# Designing a nanobody for a Streptomyces repeat protein

The target is a tetratricopeptide repeat protein from Streptomyces.

Target sequence: MAGDEAGAATAQTEVLADKLRVLGPDHPDTLLGRNNLAHWRGEAGDAAGAATAFAELLADQLRVLGPDHPDTLVTRYYLTYWRGQADGASGGVR

Starting nanobody, numbered sequentially: QVQLQESGGGLVQAGGSLRLSCAASGNIFSIDIMGWYRQAPGKEREFVAGIDSRGIAPADSVKGRFTISRDNAKNTVYLQMNSLKPEDTAVYYCAAFQLGSRENYWGQGTQVTVSS

Predicted complex (target, then binder):
């Protein structure tokens, strides 16, 4: 798909709405959709929003999928990454 | 299909260093994220460090002591582990992830044992 990060985030929002309606909020595919959306939000320039979304997602994945589920483990990477980006972008110095 | 092979584990004294390697082979151009996870006896698997095309993300527990890096010519990811502590004793697993498709791949693991 040719497009920008904001366009990808918009497309992912629409796909997520369908997954929520069809599969429900706790289905693994719905949770994966939240992961994808959070990632593209960060790519679109909202690192702090991405980090918040990944933190919320991780809590749900721990409850629903467990701490050793591969999707939970991938979300730990994304949360760590986007927190680092948000901290650098917020410039806690200067 | 992607195959991951870890190496570099072993026994080391506290305060010492080790370098782990993870060589990727197969359809490696589909991989977006590579990283290291570890599991100590009786504990849950935990994230150690990851790397993608944009940067690196070391977990807080290892930040400043462990460094992840990549050699694209060799399709290999490294974990340089310095200032090792007995608490770092675990099986270390290399993992690779493809965004959007939920494809993931794991190595067999390499044992790291840090003696006091």
């Amino acid at each position: 798909m040719a497009g920008d990060e904001a366009g990808a985030a918009t497309a992912q929002t629409e796909v997520l709405a369908d997954k929520l309606r069809v599969l429900g909020p706790d289905h693994p595919d719905t949770l994966l959709g939240r992961n994808n959306l959070a990632h593209w939000r960060g790519e679109a320039g909202d690192a702090a929003g991405a980090a918040t979304a990944f933190a919320e997602l991780l809590a749900d994945q721990l409850r629903v999928l467990g701490p050793d589920h591969p999707d939970t483990l991938v979300t730990r990477y994304y949360l760590t990454y986007w927190r680092g980006q948000a901290d650098g972008a917020s410039g806690g110095v200067r | 299909q992607v195959q991951l092979q870890e190496s570099g584990g072993g026994l080391v004294q506290a305060g010492g260093s080790l370098r782990l390697s993870c060589a990727a082979s197969g359809n490696i151009f589909s991989i977006d994220i590579m990283g290291w996870y570890r599991q100590a006896p009786g504990k849950e698997r935990e994230f150690v460090a990851g790397i993608d095309s944009r940067g690196i993300a070391p977990a807080d527990s290892v930040k400043g002591r462990f460094t992840i890096s990549r050699d694209n010519a060799k399709n290999t990811v490294y974990l340089q582990m310095n200032s090792l502590k007995p608490e770092d004793t675990a099986v270390y697993y290399c993992a690779a992830f493809q965004l959007g498709s939920r494809e993931n791949y794991w190595g067999q693991g390499t044992q790291v044992t840090v003696s006091s």

All structures and binding changes here are computed by a model, not measured.

## The CDRs and the target's tyrosines

What does Ala57Tyr + Arg102Ser do to the starting design, our initial baseline? In CDR2, Ala57 rests against the target's Tyr77, Thr80 and Tyr81. In CDR3, Arg102 lies on target Leu32 and forms a salt bridge with Asp71.

Prediction: The variant scores far below the baseline, and the model cannot place it reliably. Crowding at 57 or the missing charge at 102 could be responsible. Both mutations are dropped.

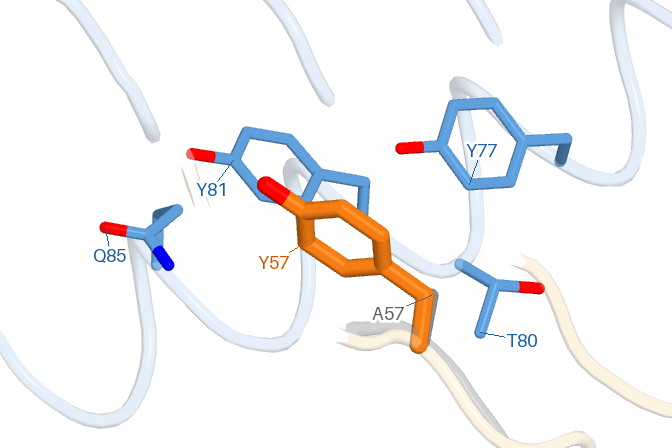
Ala57Tyr, laid onto the baseline pose near target Tyr77, Thr80 and Tyr81, with the old side chain gray, the new one orange and the target blue. Each close-up shows one of several predicted models, with close polar atoms joined by dashes; a bond that most other predictions lack is treated as absent in the text.

How about Ala57Ser, which adds a hydroxyl at that same contact?

Prediction: The modelled interaction gets stronger, and this becomes the baseline. Ser57 only grazes the target, but the binder's Arg54 gains a hydrogen bond to target Tyr81, Phe97 reaches Tyr77 and Arg45 meets Leu73, while Phe47 leaves Arg76. The benefit may come from this resettling.

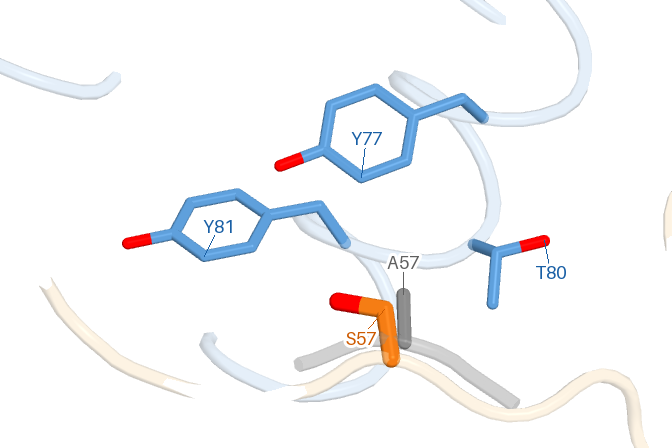
Ala57Ser beside target Tyr77, Thr80 and Tyr81.

What if Ile33Val shortens the CDR1 side chain that touches target Tyr77 and Tyr78?

Prediction: The mutation is predicted to strengthen binding and is kept. Val33 holds Tyr77 but lets go of Tyr78, and framework Glu44 gains a salt bridge with target Arg76. A smaller hydrophobic group may let the surfaces fit more comfortably.

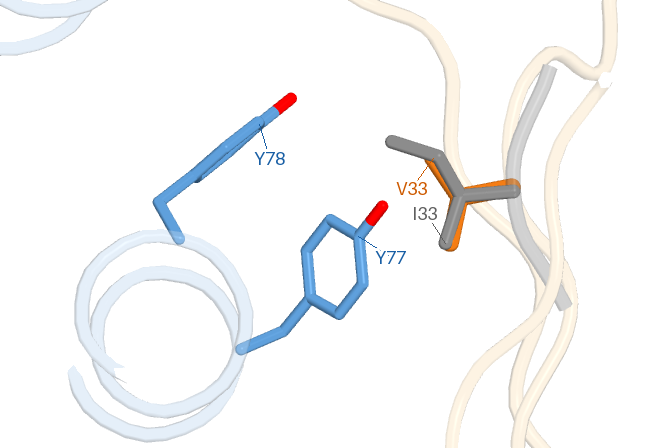
Ile33Val with target Tyr77 and Tyr78.

Does the same trim matter in CDR2, where Ile56Val alters a residue with no lasting target contact?

Prediction: The variant scores about level with the baseline. Valine also stays clear of the target, which probably explains the indifference. Ile56 remains.

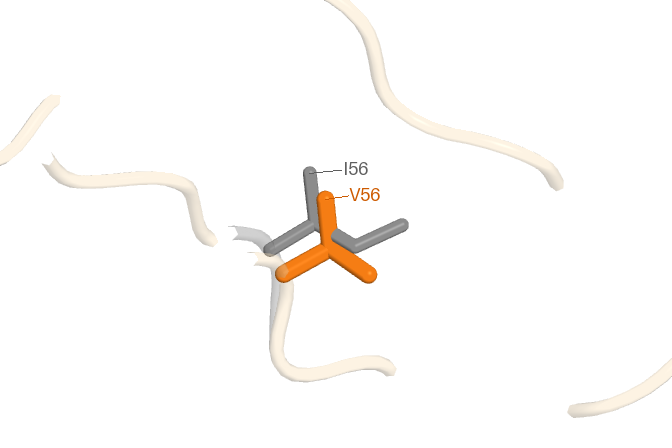
Ile56Val, with no target residue close enough to draw.

What follows from Ser57Gly + Leu99Asp? Ser57 brushes target Tyr77, Thr80 and Tyr81, while CDR3's Leu99 leans on Tyr78.

Prediction: Binding is much less likely, by the model, and no dependable pose emerges. Glycine may loosen CDR2, or aspartate may be costly to bury against a ring. Neither is kept.

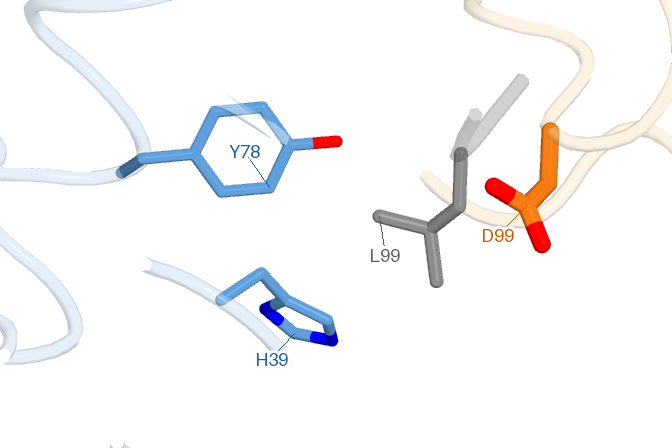
Leu99Asp, laid onto the baseline pose near target His39 and Tyr78.

Can Phe97Leu serve in CDR3, where the phenyl ring sits against target Val74 and Tyr77?

Prediction: Predicted affinity is far lower, so Phe97 stays. Leucine touches the same residues, leaving the loss unexplained by contacts alone. A broad, flat ring may fill the space better.

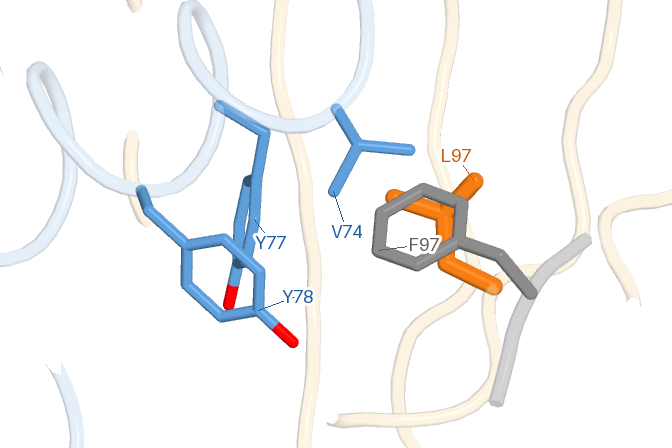
Phe97Leu among target Val74, Tyr77 and Tyr78.

## CDR2 around Glu43 and Tyr81

What happens with Arg54Ser? The arginine forms a salt bridge with target Glu43, and both lies against and hydrogen-bonds to Tyr81.

Prediction: The modelled interaction gets much weaker, and Arg54 is retained. Serine still touches Tyr81 but makes neither polar bond, suggesting that this spot needs arginine's reach and charge.

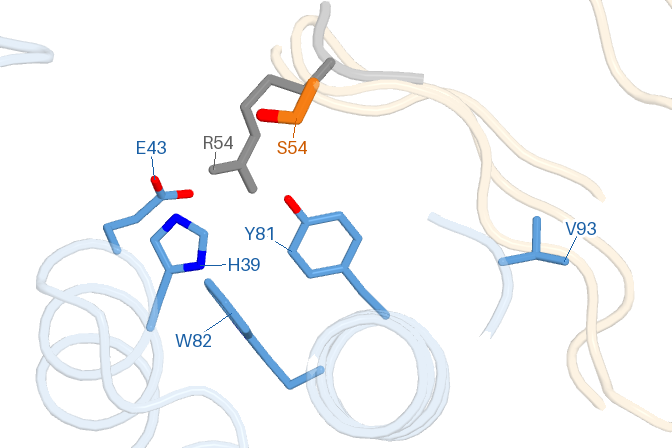
Arg54Ser near target His39, Glu43, Tyr81 and Trp82.

How does Ile56Trp fare, placing a large ring where isoleucine has no consistent partner?

Prediction: It scores far below the baseline, without a trustworthy pose, and is discarded. Since valine is tolerated, tryptophan's bulk may disturb the loop or obstruct its approach.

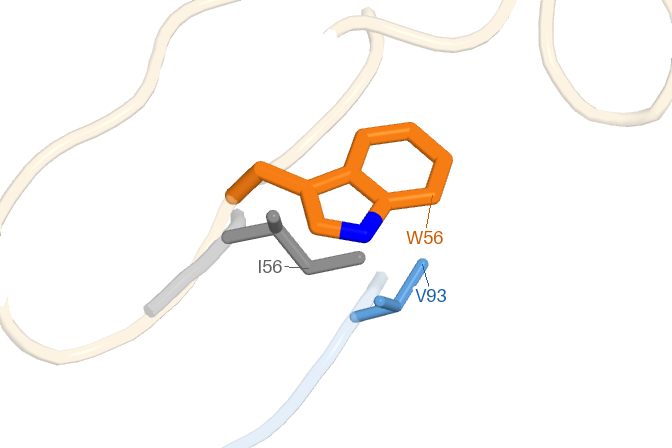
Ile56Trp with target Val93.

What about Asp52Arg + Ser57Ala? Asp52 donates or accepts a hydrogen bond at target Tyr77, and Ser57 skims Tyr77, Thr80 and Tyr81.

Prediction: The pair is predicted to strengthen binding and becomes the baseline. Arg52 forms a salt bridge with target Glu43 and lies along Tyr81, hydrogen-bonding to it. Ala57 nestles against the residues serine skimmed. The binder's Arg54 now also presses on Glu43, though its Glu44 loses the bridge to Arg76. More positive charge near Glu43 plausibly helps, but the mutations' shares cannot be separated.

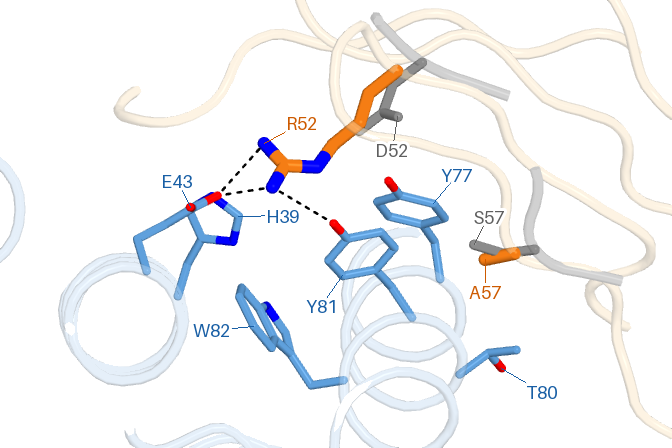
Asp52Arg + Ser57Ala with target Glu43, Tyr77, Thr80 and Tyr81.

Does Ile56Val matter in this setting, where Ile56 lightly touches target Tyr81?

Prediction: Predicted affinity is essentially unchanged, and Ile56 stays. Valine keeps the faint contact, while the binder's Arg54 loses its close packing with Glu43 at no evident cost.

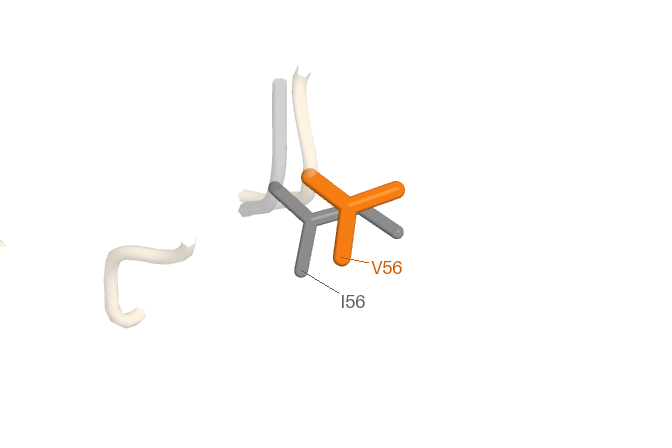
Ile56Val, with no target residue within drawing range.

## CDR3 and the neighbouring loops

What comes of Ile56Val + Phe97Leu? Ile56 grazes target Tyr81, and Phe97 now contacts Val74, Tyr77 and Tyr78.

Prediction: The variant scores below the baseline and is set aside. Val56 still grazes Tyr81, but Leu97 misses Tyr78. The binder's Ala57 also leaves Tyr77, while Arg102 adds contacts with target Pro28 and Asp71. Because Ile56Val alone is neutral, the missing ring is the likelier cause.

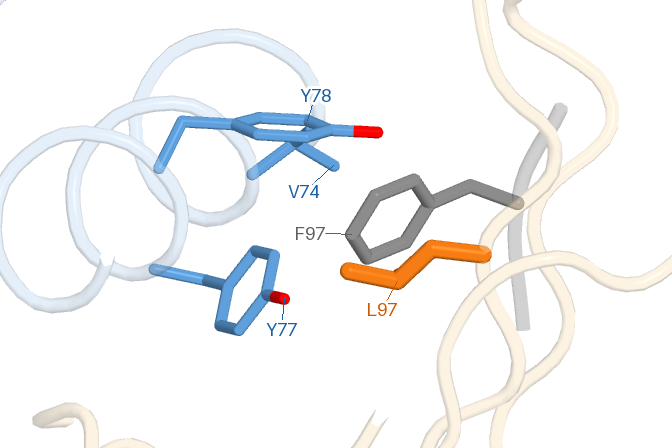
Phe97Leu beside target Val74, Tyr77 and Tyr78.

What does Ala59Leu + Leu99Tyr do? CDR2's Ala59 just reaches target Thr80, and Leu99 rests on His39 and Tyr78.

Prediction: The pair is predicted to weaken binding sharply and is dropped. Leu59 spreads over Tyr77, Thr80 and Tyr81, while Tyr99 keeps only His39. The pose shifts, bringing new contacts such as binder Asp32 with target Tyr78, but breaking Arg52's hydrogen bond to Tyr81. Either larger side chain may push the nanobody out of position.

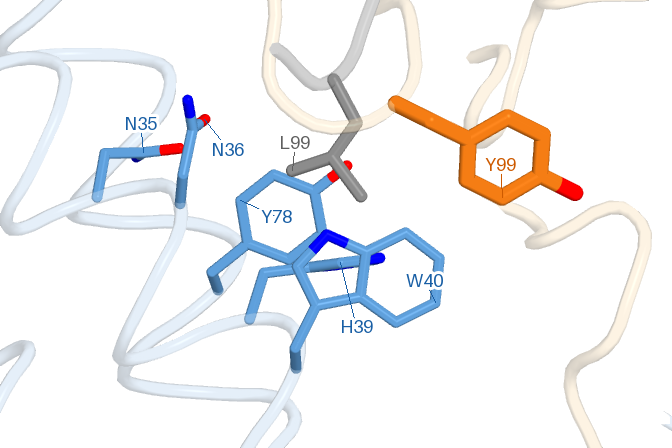
Leu99Tyr near target Asn36, His39, Trp40 and Tyr78.

How do two tyrosines fare in Ala57Tyr + Arg102Tyr? Ala57 sits against target Tyr77, Thr80 and Tyr81, and Arg102 meets Leu32 and Asp71.

Prediction: The variant is far less likely to bind, by the model, which finds no reliable arrangement. Again, crowding and a lost salt bridge are both candidates. The baseline stands.

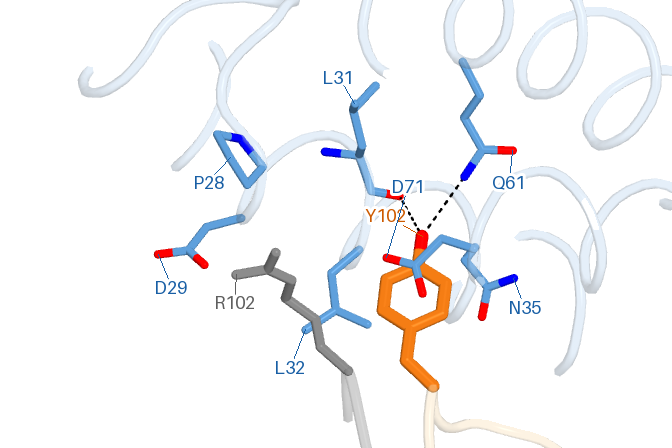
Arg102Tyr near target Pro28, Asp29, Leu32 and Asp71.

What does Phe97Leu do alone on this baseline, replacing the ring that spans target Val74, Tyr77 and Tyr78?

Prediction: Predicted affinity falls steeply, and Phe97 is retained. Leucine reaches only Val74, and new contacts between binder Arg102 and target Pro28 do not compensate. Every Leu97 variant loses ground, pointing to a need for the aromatic ring.

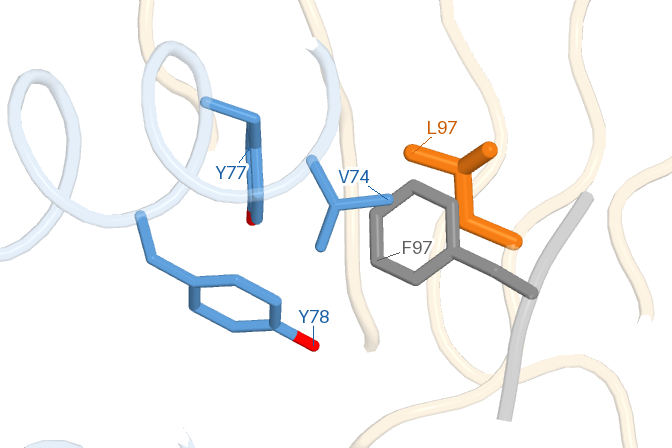
Phe97Leu with target Val74, Tyr77 and Tyr78.

What if Gly50Tyr + Gly55Ser adds side chains to CDR2? These glycines lightly touch target Tyr77 and Tyr81, respectively.

Prediction: The variant scores far lower, with no credible pose, so both glycines stay. Tyrosine may lack room, or serine may strain a turn that suits glycine.

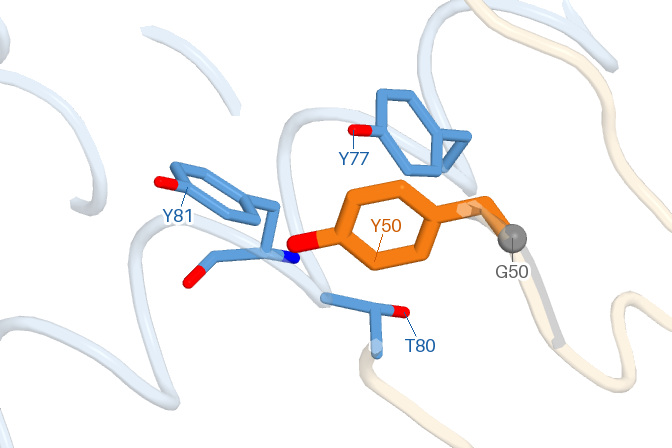
Gly50Tyr, laid onto the baseline pose near target Tyr77, Thr80 and Tyr81.

What is the effect of Leu99Gly, removing the side chain that lies on target His39 and Tyr78?

Prediction: The modelled interaction gets weaker, and Leu99 stays. Glycine's backbone hydrogen-bonds to Tyr78, but that apparently cannot replace leucine's hydrophobic contact.

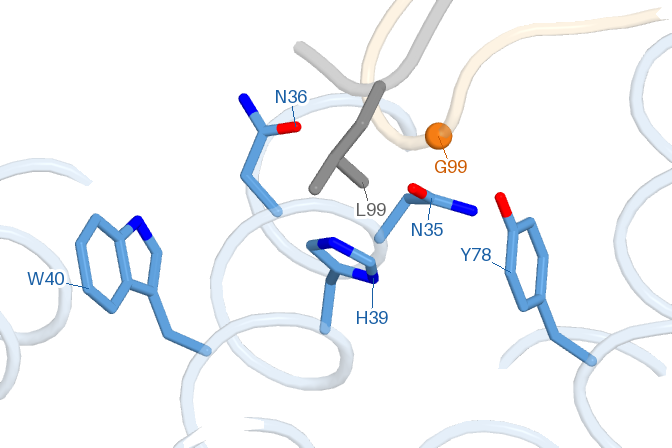
Leu99Gly near target His39 and Tyr78.

Where does Val33Asn + Arg102Ile lead? Val33 touches target Tyr77, while Arg102 lies on Leu32 and pairs with Asp71.

Prediction: Binding is predicted to weaken greatly, and the pose is uncertain. Asparagine makes a hydrophobic contact polar, and isoleucine cannot form a salt bridge, so either may be responsible. Neither is adopted.

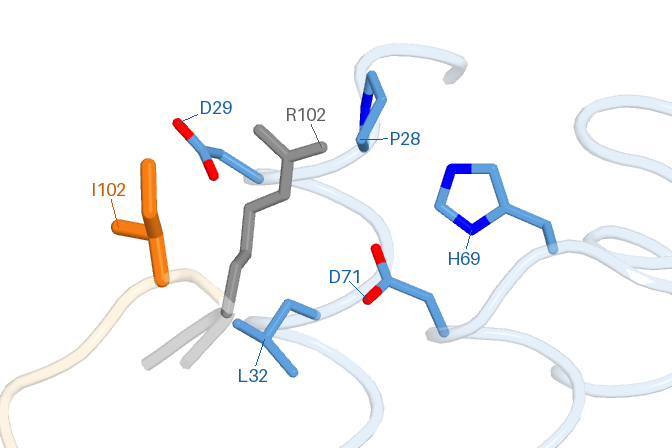
Arg102Ile, laid onto the baseline pose near target Pro28, Leu32 and Asp71.

## The whole interface

The best design is the start plus Ile33Val + Asp52Arg, with position 57 back at alanine. It scores far above the start, with a confidently predicted interface.

Final sequence: QVQLQESGGGLVQAGGSLRLSCAASGNIFSIDVMGWYRQAPGKEREFVAGIRSRGIAPADSVKGRFTISRDNAKNTVYLQMNSLKPEDTAVYYCAAFQLGSRENYWGQGTQVTVSS

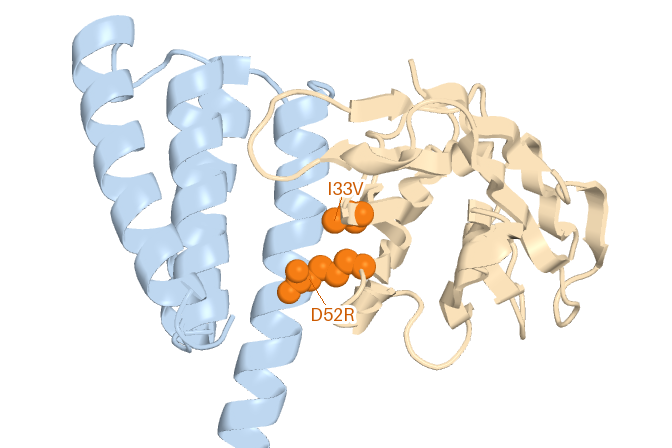
The final complex, target pale blue and binder pale orange, with side chains that differ from the start as orange spheres.

The predictions favor close hydrophobic cover for the target's helical stretch from Leu73 to Tyr81. On the binder, that means an aromatic ring at 97, a compact valine at 33, leucine at 99 and a small residue at 57. Framework Tyr37, Arg45 and Trp106 meet target Leu73, and Phe47 meets Tyr77 and Thr80, though these positions are untested.

They also favor positive charge facing the target's acids: binder Arg52 and Arg54 at Glu43, and Arg102 at Asp71. The evidence is firmest for Arg54, since 52 and 102 change only alongside other positions.

By the model, avoid shrinking Arg54, Phe97 or Leu99, or putting tryptophan at 56. Added bulk at 50, 57, 59 or 99 is also suspect, although it appears only in paired mutations.